The binder covers a patch of the target where an exposed strand lies beside a helix, with a hydrophobic groove between them and glutamates on either side. The target is a DUF2969 family protein from Ligilactobacillus, or possibly one domain of it, and the binder is a nanobody. All structures and binding effects here are computed, not measured, and may be mistaken.

Target sequence: MSKKDKNIQITEREKMVDGKLISELVTARGDVIGTVLENEARFKAVLPEGEDFVLPTREEAYGCILREYHLHHG

Starting nanobody: QVQLVESGGGLVQPGGSLRLSCAASGFTISDYVMAWFRQAPGKEREGVSWLRGEYGILTYVDSVKDRFTISRHNANNTVYLQMNMLKPEDTAIYYCAAGDVNSTLRRPSEVDYWGQGTQVTVSS

In silico complex, binder last:
Amino acid sequence: MSKKDKNIQITEREKMVDGKLISELVTARGDVIGTVLENEARFKAVLPEGEDFVLPTREEAYGCILREYHLHHG
Amino acid sequence: QVQLVESGGGLVQPGGSLRLSCAASGFTISDYVMAWFRQAPGKEREGVSWLRGEYGILTYVDSVKDRFTISRHNANNTVYLQMNMLKPEDTAIYYCAAGDVNSTLRRPSEVDYWGQGTQVTVSS
């Protein structure tokens, strides 16, 4: 996907919950499409339906959430 | 050689708007976290807005969330900060910054490359 042609704007809302950084990925409409949790240099991507994936980088966790979002909404 | 060049700063009245530009050379902006930091007189440099990597994920601090918009044009390798509803407390030198795509880039010490800064003054 061309980055300059990107049509979906996703905002990250960061919060600390119980000492852990939680990042919610949110659409322009306000829908949370997934959550990224950082734990011991790993990143857990959590989908709205509850399925999760553990990935070595933050960028990969973002990609996991966006790919699943497109599969269910596209 | 990596270079970040900011422009678009100036003097504006409260409630006004400014658009800052950051022209990057020596690297591709979508491979990095691009950010705007600011430093008010007597204060530490603080991050205000981030545009993250290939997917272009956006982050804002609460104080600017509904007033500032970060964006980019990949074809000209340039990042922008549209600043609306400016307040005197927004007065600062604004710096373009770039860092590793896996960093949150919250602390100045995590920044790999800095621009020279552009002054924004909001005078009442």

Numbering runs sequentially along each chain, with no antibody scheme. The target's strand presents Ile10, Thr11, Glu12 and Glu14, and its helix presents Arg58, Glu59, Tyr62, Gly63 and Leu66. The nanobody meets them with CDR2 and CDR3. Each design is compared with the parent sequence, meaning the best one so far.

We begin with L58I in CDR2, which is predicted to make the nanobody bind worse. The binder's Leu58 rests against target Gln9 and forms main-chain hydrogen bonds with Ile10 and Glu12, like a neighbouring strand in a sheet. Isoleucine does all the same things, so the contacts don't explain the loss. Leucine stays.

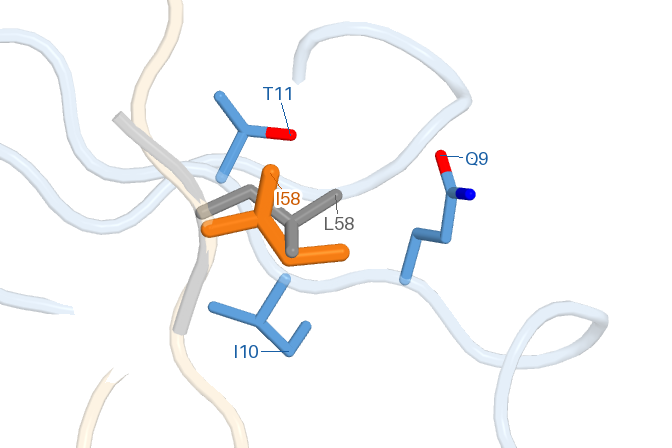
L58I beside target Gln9, Ile10 and Thr11, with the old side chain gray, the new one orange and target residues blue. In every panel, a dashed line is a polar contact in that particular model; the text goes by what most predictions agree on, which may be fewer bonds.

If Y55L is engineered into CDR2, the target is expected to find the nanobody a tighter partner. Tyr55 lies on the target helix at Glu59, Gly63 and Leu66; leucine keeps these contacts and adds Tyr62, perhaps because it nestles closer. Nearby, the binder's Ile57 reaches target Leu66, and its Arg52 switches salt bridges from Glu12 to Glu59. Binder Glu54 loses both a backbone hydrogen bond and a close like-charge approach to Glu59. Leu55 joins the parent sequence.

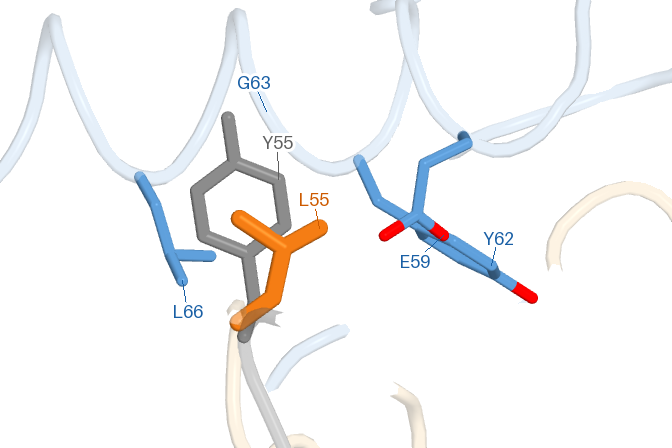
Y55L with target Glu59, Tyr62, Gly63 and Leu66.

In the variant combining R52F and L55V, the modelled hold on the target is far weaker. Both binder residues had touched target Glu59 and Tyr62, and now the nanobody cannot be placed reliably. Phenylalanine cannot replace arginine's salt bridge, and valine has less reach along the helix than leucine, but either or both could be responsible. Neither is kept.

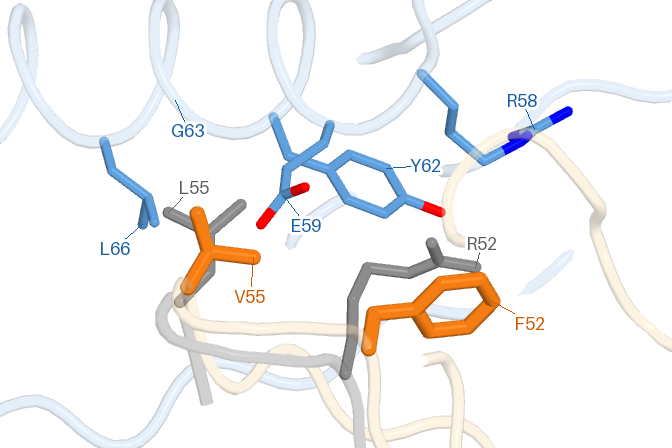
R52F and L55V with target Arg58, Glu59, Tyr62, Gly63 and Leu66.

The predicted outcome of T104H, in CDR3, is an improvement. Threonine touches target Arg58; histidine keeps that contact and also hydrogen-bonds to Glu14, so it spans helix and strand. That link plausibly outweighs a cost elsewhere, as binder Arg52 loses its salt bridge to Glu59 and sits near the target's positive Arg58. His104 is carried forward.

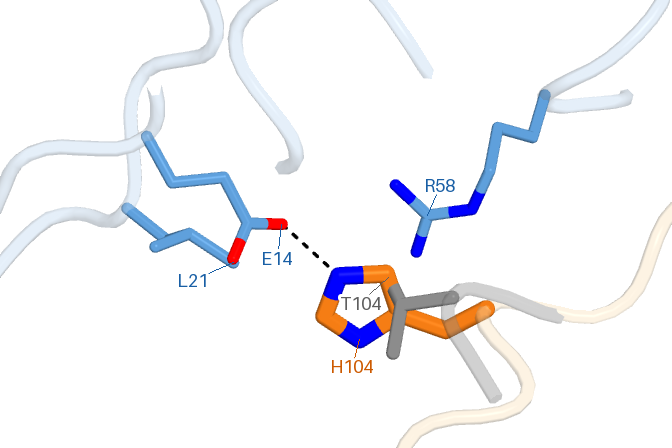
T104H among target Glu14, Leu21 and Arg58.

When you put I57K into CDR2, predicted affinity falls steeply. The binder's Ile57 fills the groove lined by target Ile10, Glu12, Leu25, Tyr62 and Leu66. With lysine there is no dependable bound arrangement. Burying a charge among mostly nonpolar side chains is probably too costly, even with a glutamate nearby, and the edit is dropped.

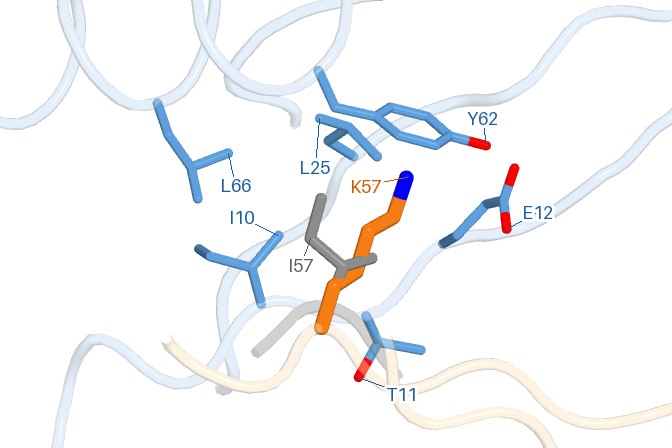
I57K laid onto the parent's pose, with target Ile10, Glu12, Leu25, Tyr62 and Leu66.

Together, the CDR3 edits V101H and R106E are predicted to make the nanobody bind far worse. In the parent sequence, Val101 leans on target Glu59, and Arg106 forms salt bridges with Glu12 and Glu14. The variant yields no trustworthy complex. Turning an acid toward those glutamates is the obvious suspect, although the bulkier histidine may contribute. Both edits are set aside.

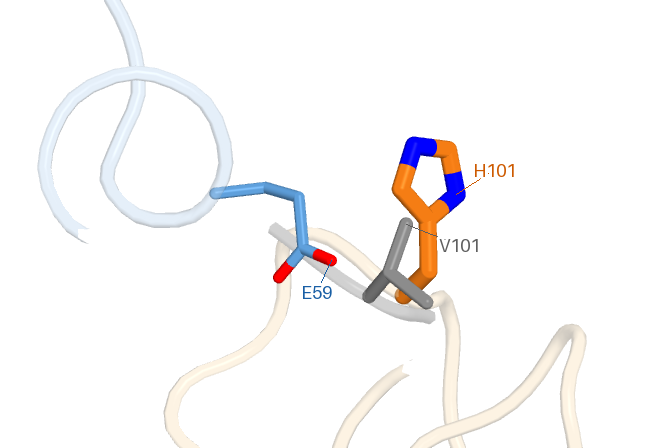
V101H laid onto the parent's pose, beside target Glu59.

With T59L and R106L engineered in, the target is expected to find a much looser partner. The binder's Thr59, in CDR2, hydrogen-bonds to target Glu12, which Arg106 also engages along with Glu14. Leucines offer these carboxylates neither a donor nor a charge, which may be why no convincing binding mode emerges. This design cannot apportion the loss, and the parent sequence stands.

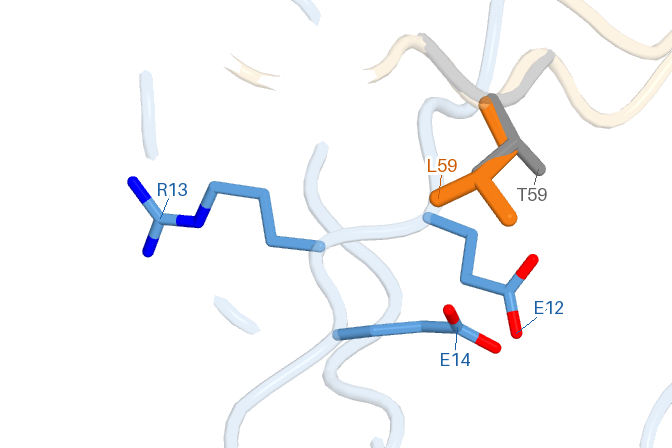
T59L laid onto the parent's pose, with target Glu12, Arg13 and Glu14.

In the H104I variant, the computed hold on the target is far weaker. Isoleucine still touches target Arg58 and picks up Leu21, but it cannot make histidine's hydrogen bond to Glu14. Extra nonpolar contact seems a poor trade for that polar link, so His104 remains.

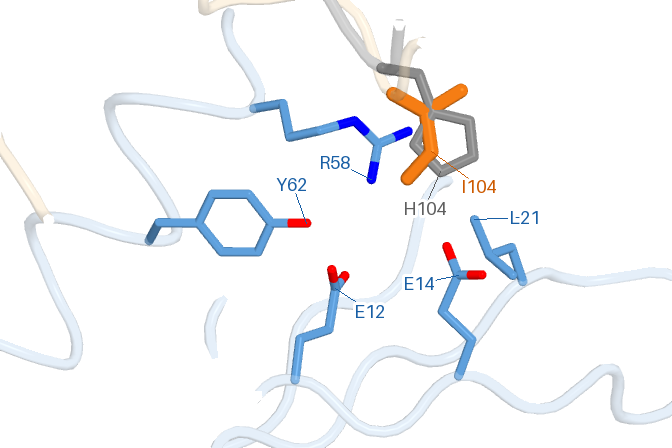
H104I with target Glu12, Glu14, Leu21, Arg58 and Tyr62.

For T59R, the predicted outcome is a loss of binding. Arginine replaces threonine's hydrogen bond to target Glu12 with salt bridges to Glu12 and Glu14, which looks attractive in isolation. However, the binder's Arg106 loses its own bridge to Glu12. The newcomer may simply compete for acids that are already well served, while giving up a compact hydrogen bond. Threonine is retained.

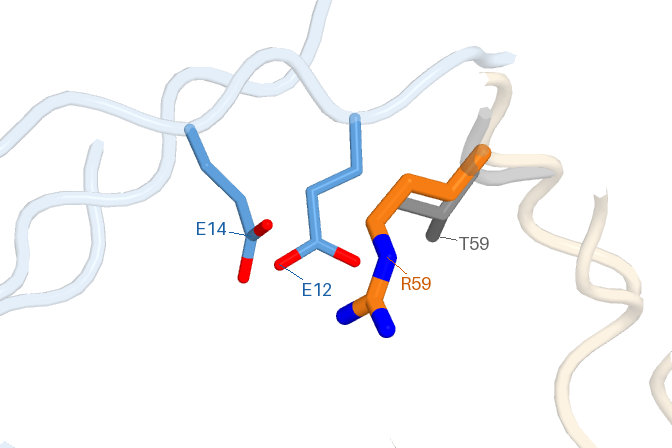
T59R facing target Glu12 and Glu14.

When you put T59Y in instead, predicted affinity falls. Tyrosine lies against target Glu12 without hydrogen-bonding to it, presumably because its hydroxyl sits too far out. The binder's Trp50 gains a hydrogen bond to that glutamate, but Arg106 loses its bridge there and Asn102 leaves target Thr57. The edit is not kept.

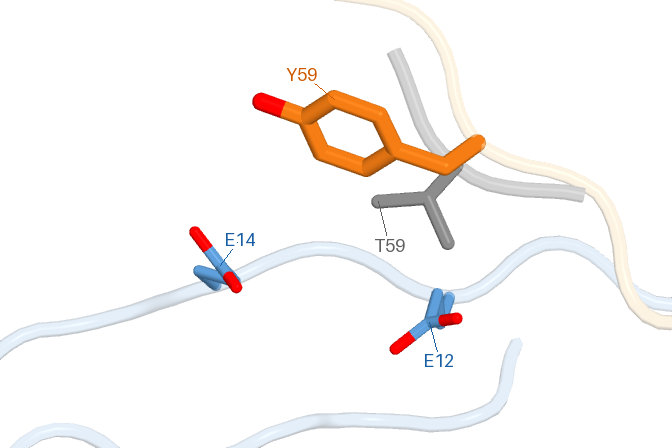
T59Y next to target Glu12 and Glu14.

The edit I57L is predicted to make the nanobody bind far worse. Leucine retains target Ile10, Glu12, Leu25 and Tyr62, but trades Leu66 on the helix for Thr11 on the strand. Binder Arg52 regains its bridge to Glu59 without rescuing the design. Since the two side chains are isomers, the groove appears to select for shape as well as greasiness. Ile57 stays.

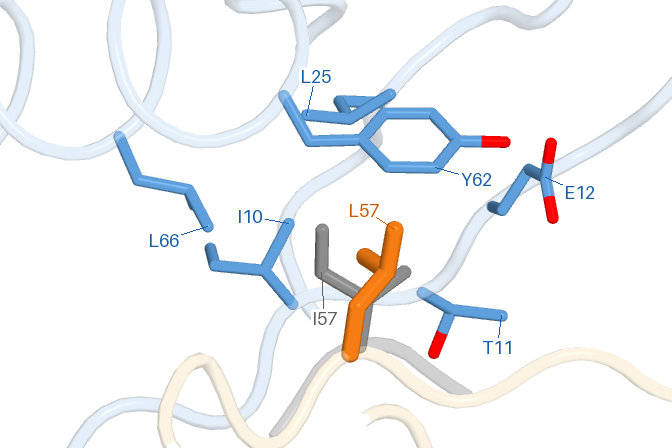
I57L among target Ile10, Thr11, Glu12, Leu25, Tyr62 and Leu66.

If D31K is built into CDR1, the target is expected to find an essentially unchanged partner. Neither aspartate nor lysine makes a lasting contact with the target, so the charge reversal probably lies too far away to matter. The parent sequence keeps Asp31.

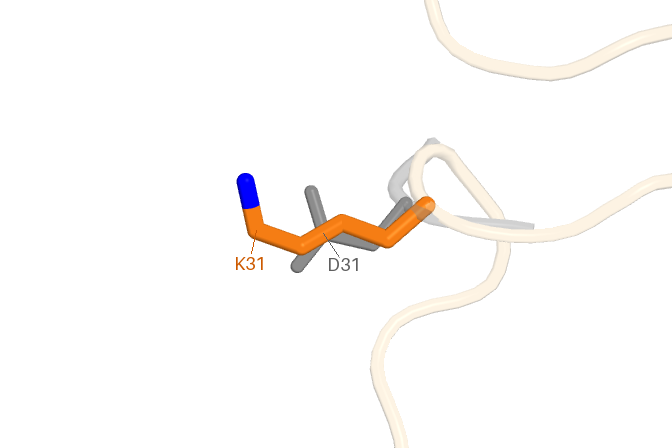
D31K, with no target residue near enough to draw.

In the variant carrying L58T and V101N, the modelled hold is stronger. Thr58 preserves the main-chain pairing with target Ile10 and Glu12, and exchanges leucine's contact with Gln9 for a hydrogen bond to Thr11. Asn101 touches target Glu59, as valine did. Elsewhere on the binder, Gly56 gains a backbone hydrogen bond to Gln9, framework Tyr60 settles against Thr11, and Arg52 bridges to Glu59 again. A closer fit along the strand is a reasonable reading, though neither edit can be credited alone. Both enter the parent sequence.

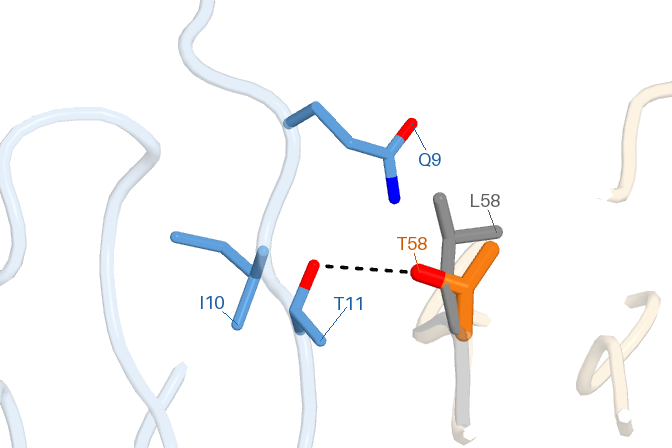
L58T alongside target Gln9, Ile10 and Thr11.

On this new parent, the predicted outcome of I57L is a loss. Leucine touches target Ile10 and Thr11 but again lets go of Leu66, and binder Asn101 comes away from Glu59. Seeing the same shift in two backgrounds supports the idea that isoleucine suits the helix side of the groove better, and it is retained.

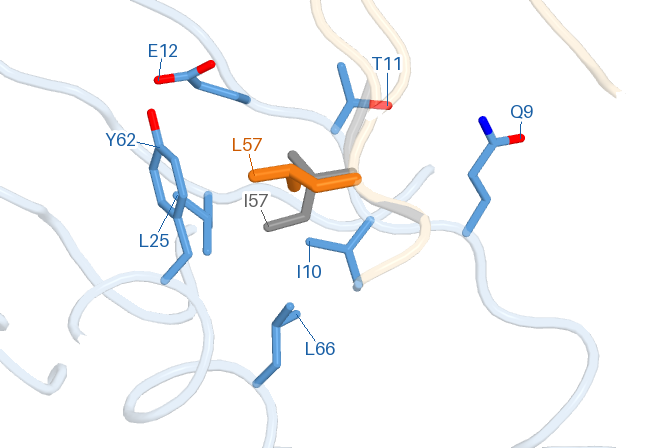
I57L with target Gln9, Ile10, Thr11, Glu12, Leu25, Tyr62 and Leu66.

When you put R52Q and N102L into the binder, computed affinity falls sharply. Gln52 still lies against target Tyr62 but has no charge to pair with Glu59, while Leu102 only grazes target Thr57, where asparagine had rested. Binder Thr59 gains a contact with Glu14, evidently not enough to compensate. Either edit could account for the drop, and neither goes forward.

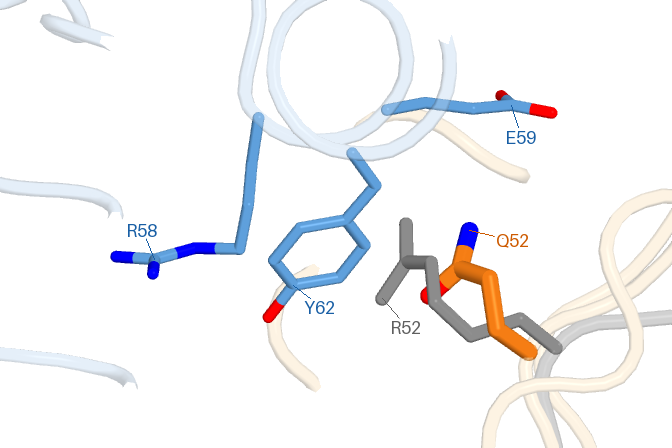
R52Q near target Arg58, Glu59 and Tyr62.

Tried on the current parent sequence, T59Y is again predicted to make binding worse. The ring touches target Glu12 and Glu14, but threonine's hydrogen bond is gone. The binder's Ile57 also loses contact with Glu12, and its Tyr60 with Thr11, suggesting that the bulk unsettles its neighbours. Thr59 remains.

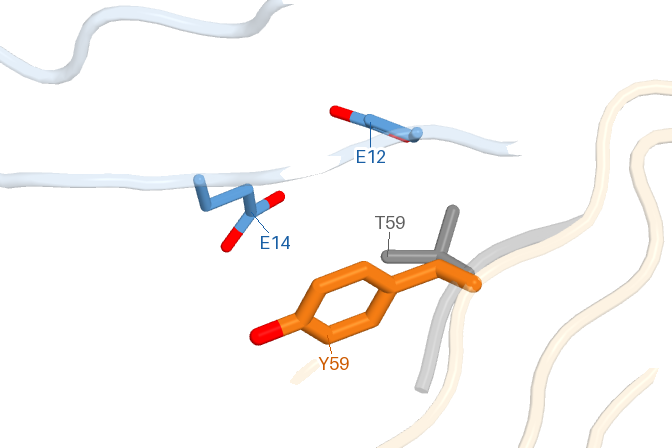
T59Y with target Glu12 and Glu14.

If H104L is engineered in, the target is expected to find a looser partner. Leucine keeps the contact with target Arg58 and forfeits the hydrogen bond to Glu14, as isoleucine did. A new hydrogen bond from binder Asn102 to the backbone of Arg58 does not make up the difference. Both results point to histidine's polarity as useful, and it stays.

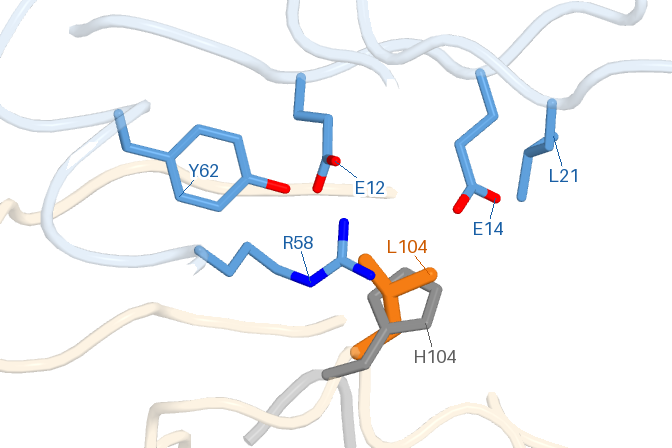
H104L among target Glu12, Glu14, Leu21, Arg58 and Tyr62.

In the T58V variant, the predicted hold is about the same. Valine keeps the main-chain pairing and touches target Gln9 and Thr11, while the hydrogen bond to Thr11 and binder Tyr60's contact there disappear. Threonine's hydroxyl therefore looks dispensable. Both residues branch at the beta carbon, so branching alone cannot explain the earlier L58I result either. With nothing gained, Thr58 is kept.

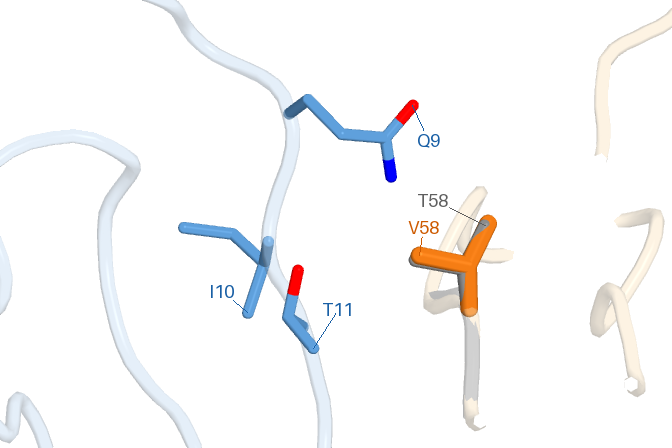
T58V beside target Gln9, Ile10 and Thr11.

The computed outcome of T59I is a large loss. Isoleucine still touches target Glu12 but has no hydroxyl to offer it. Binder Tyr60 parts from Thr11, and new hydrogen bonding between Asn102 and target Arg58 does not offset the damage. As with the other replacements here, the likely lesson is that Glu12 prefers a short hydrogen-bond donor. The edit is discarded.

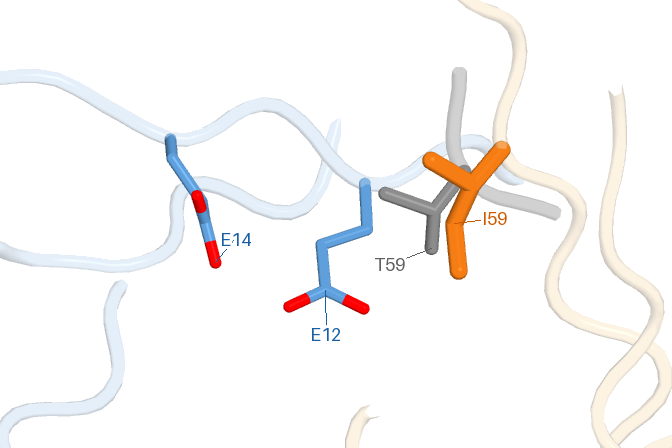
T59I facing target Glu12 and Glu14.

The best design overall carries Y55L, L58T, V101N and T104H. It is predicted to bind far better than the starting nanobody, and its interface is modelled with confidence.

Final nanobody: QVQLVESGGGLVQPGGSLRLSCAASGFTISDYVMAWFRQAPGKEREGVSWLRGELGITTYVDSVKDRFTISRHNANNTVYLQMNMLKPEDTAIYYCAAGDNNSHLRRPSEVDYWGQGTQVTVSS

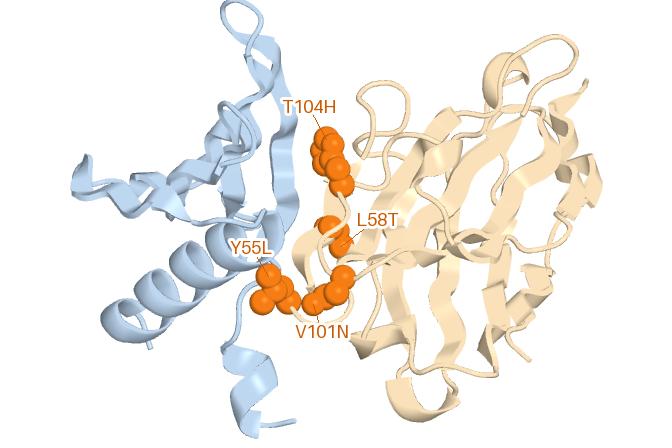
The final complex, with the target pale blue, the binder pale orange and the side chains that differ from the start as orange spheres.

The predictions favor a binder whose CDR2 pairs with the target strand and fills the groove beside it. Binder position 57 wants isoleucine, reaching target Leu25, Tyr62 and Leu66, and position 55 does better with leucine than tyrosine against the helix. Position 58 seems to work mainly through its backbone, with threonine and valine serving about equally.

Around that core, the predictions favor well-placed polar partners for the target's glutamates: binder Thr59 for Glu12, His104 for Glu14, Arg106 for both, and Arg52 for Glu59. The case for the arginines is less direct, as is that for Asn101, because those positions change only in paired edits. The things to avoid are a charge or even a differently branched side chain at 57, a larger residue at 59, and an aliphatic one at 104, even when the replacement appears to add contacts.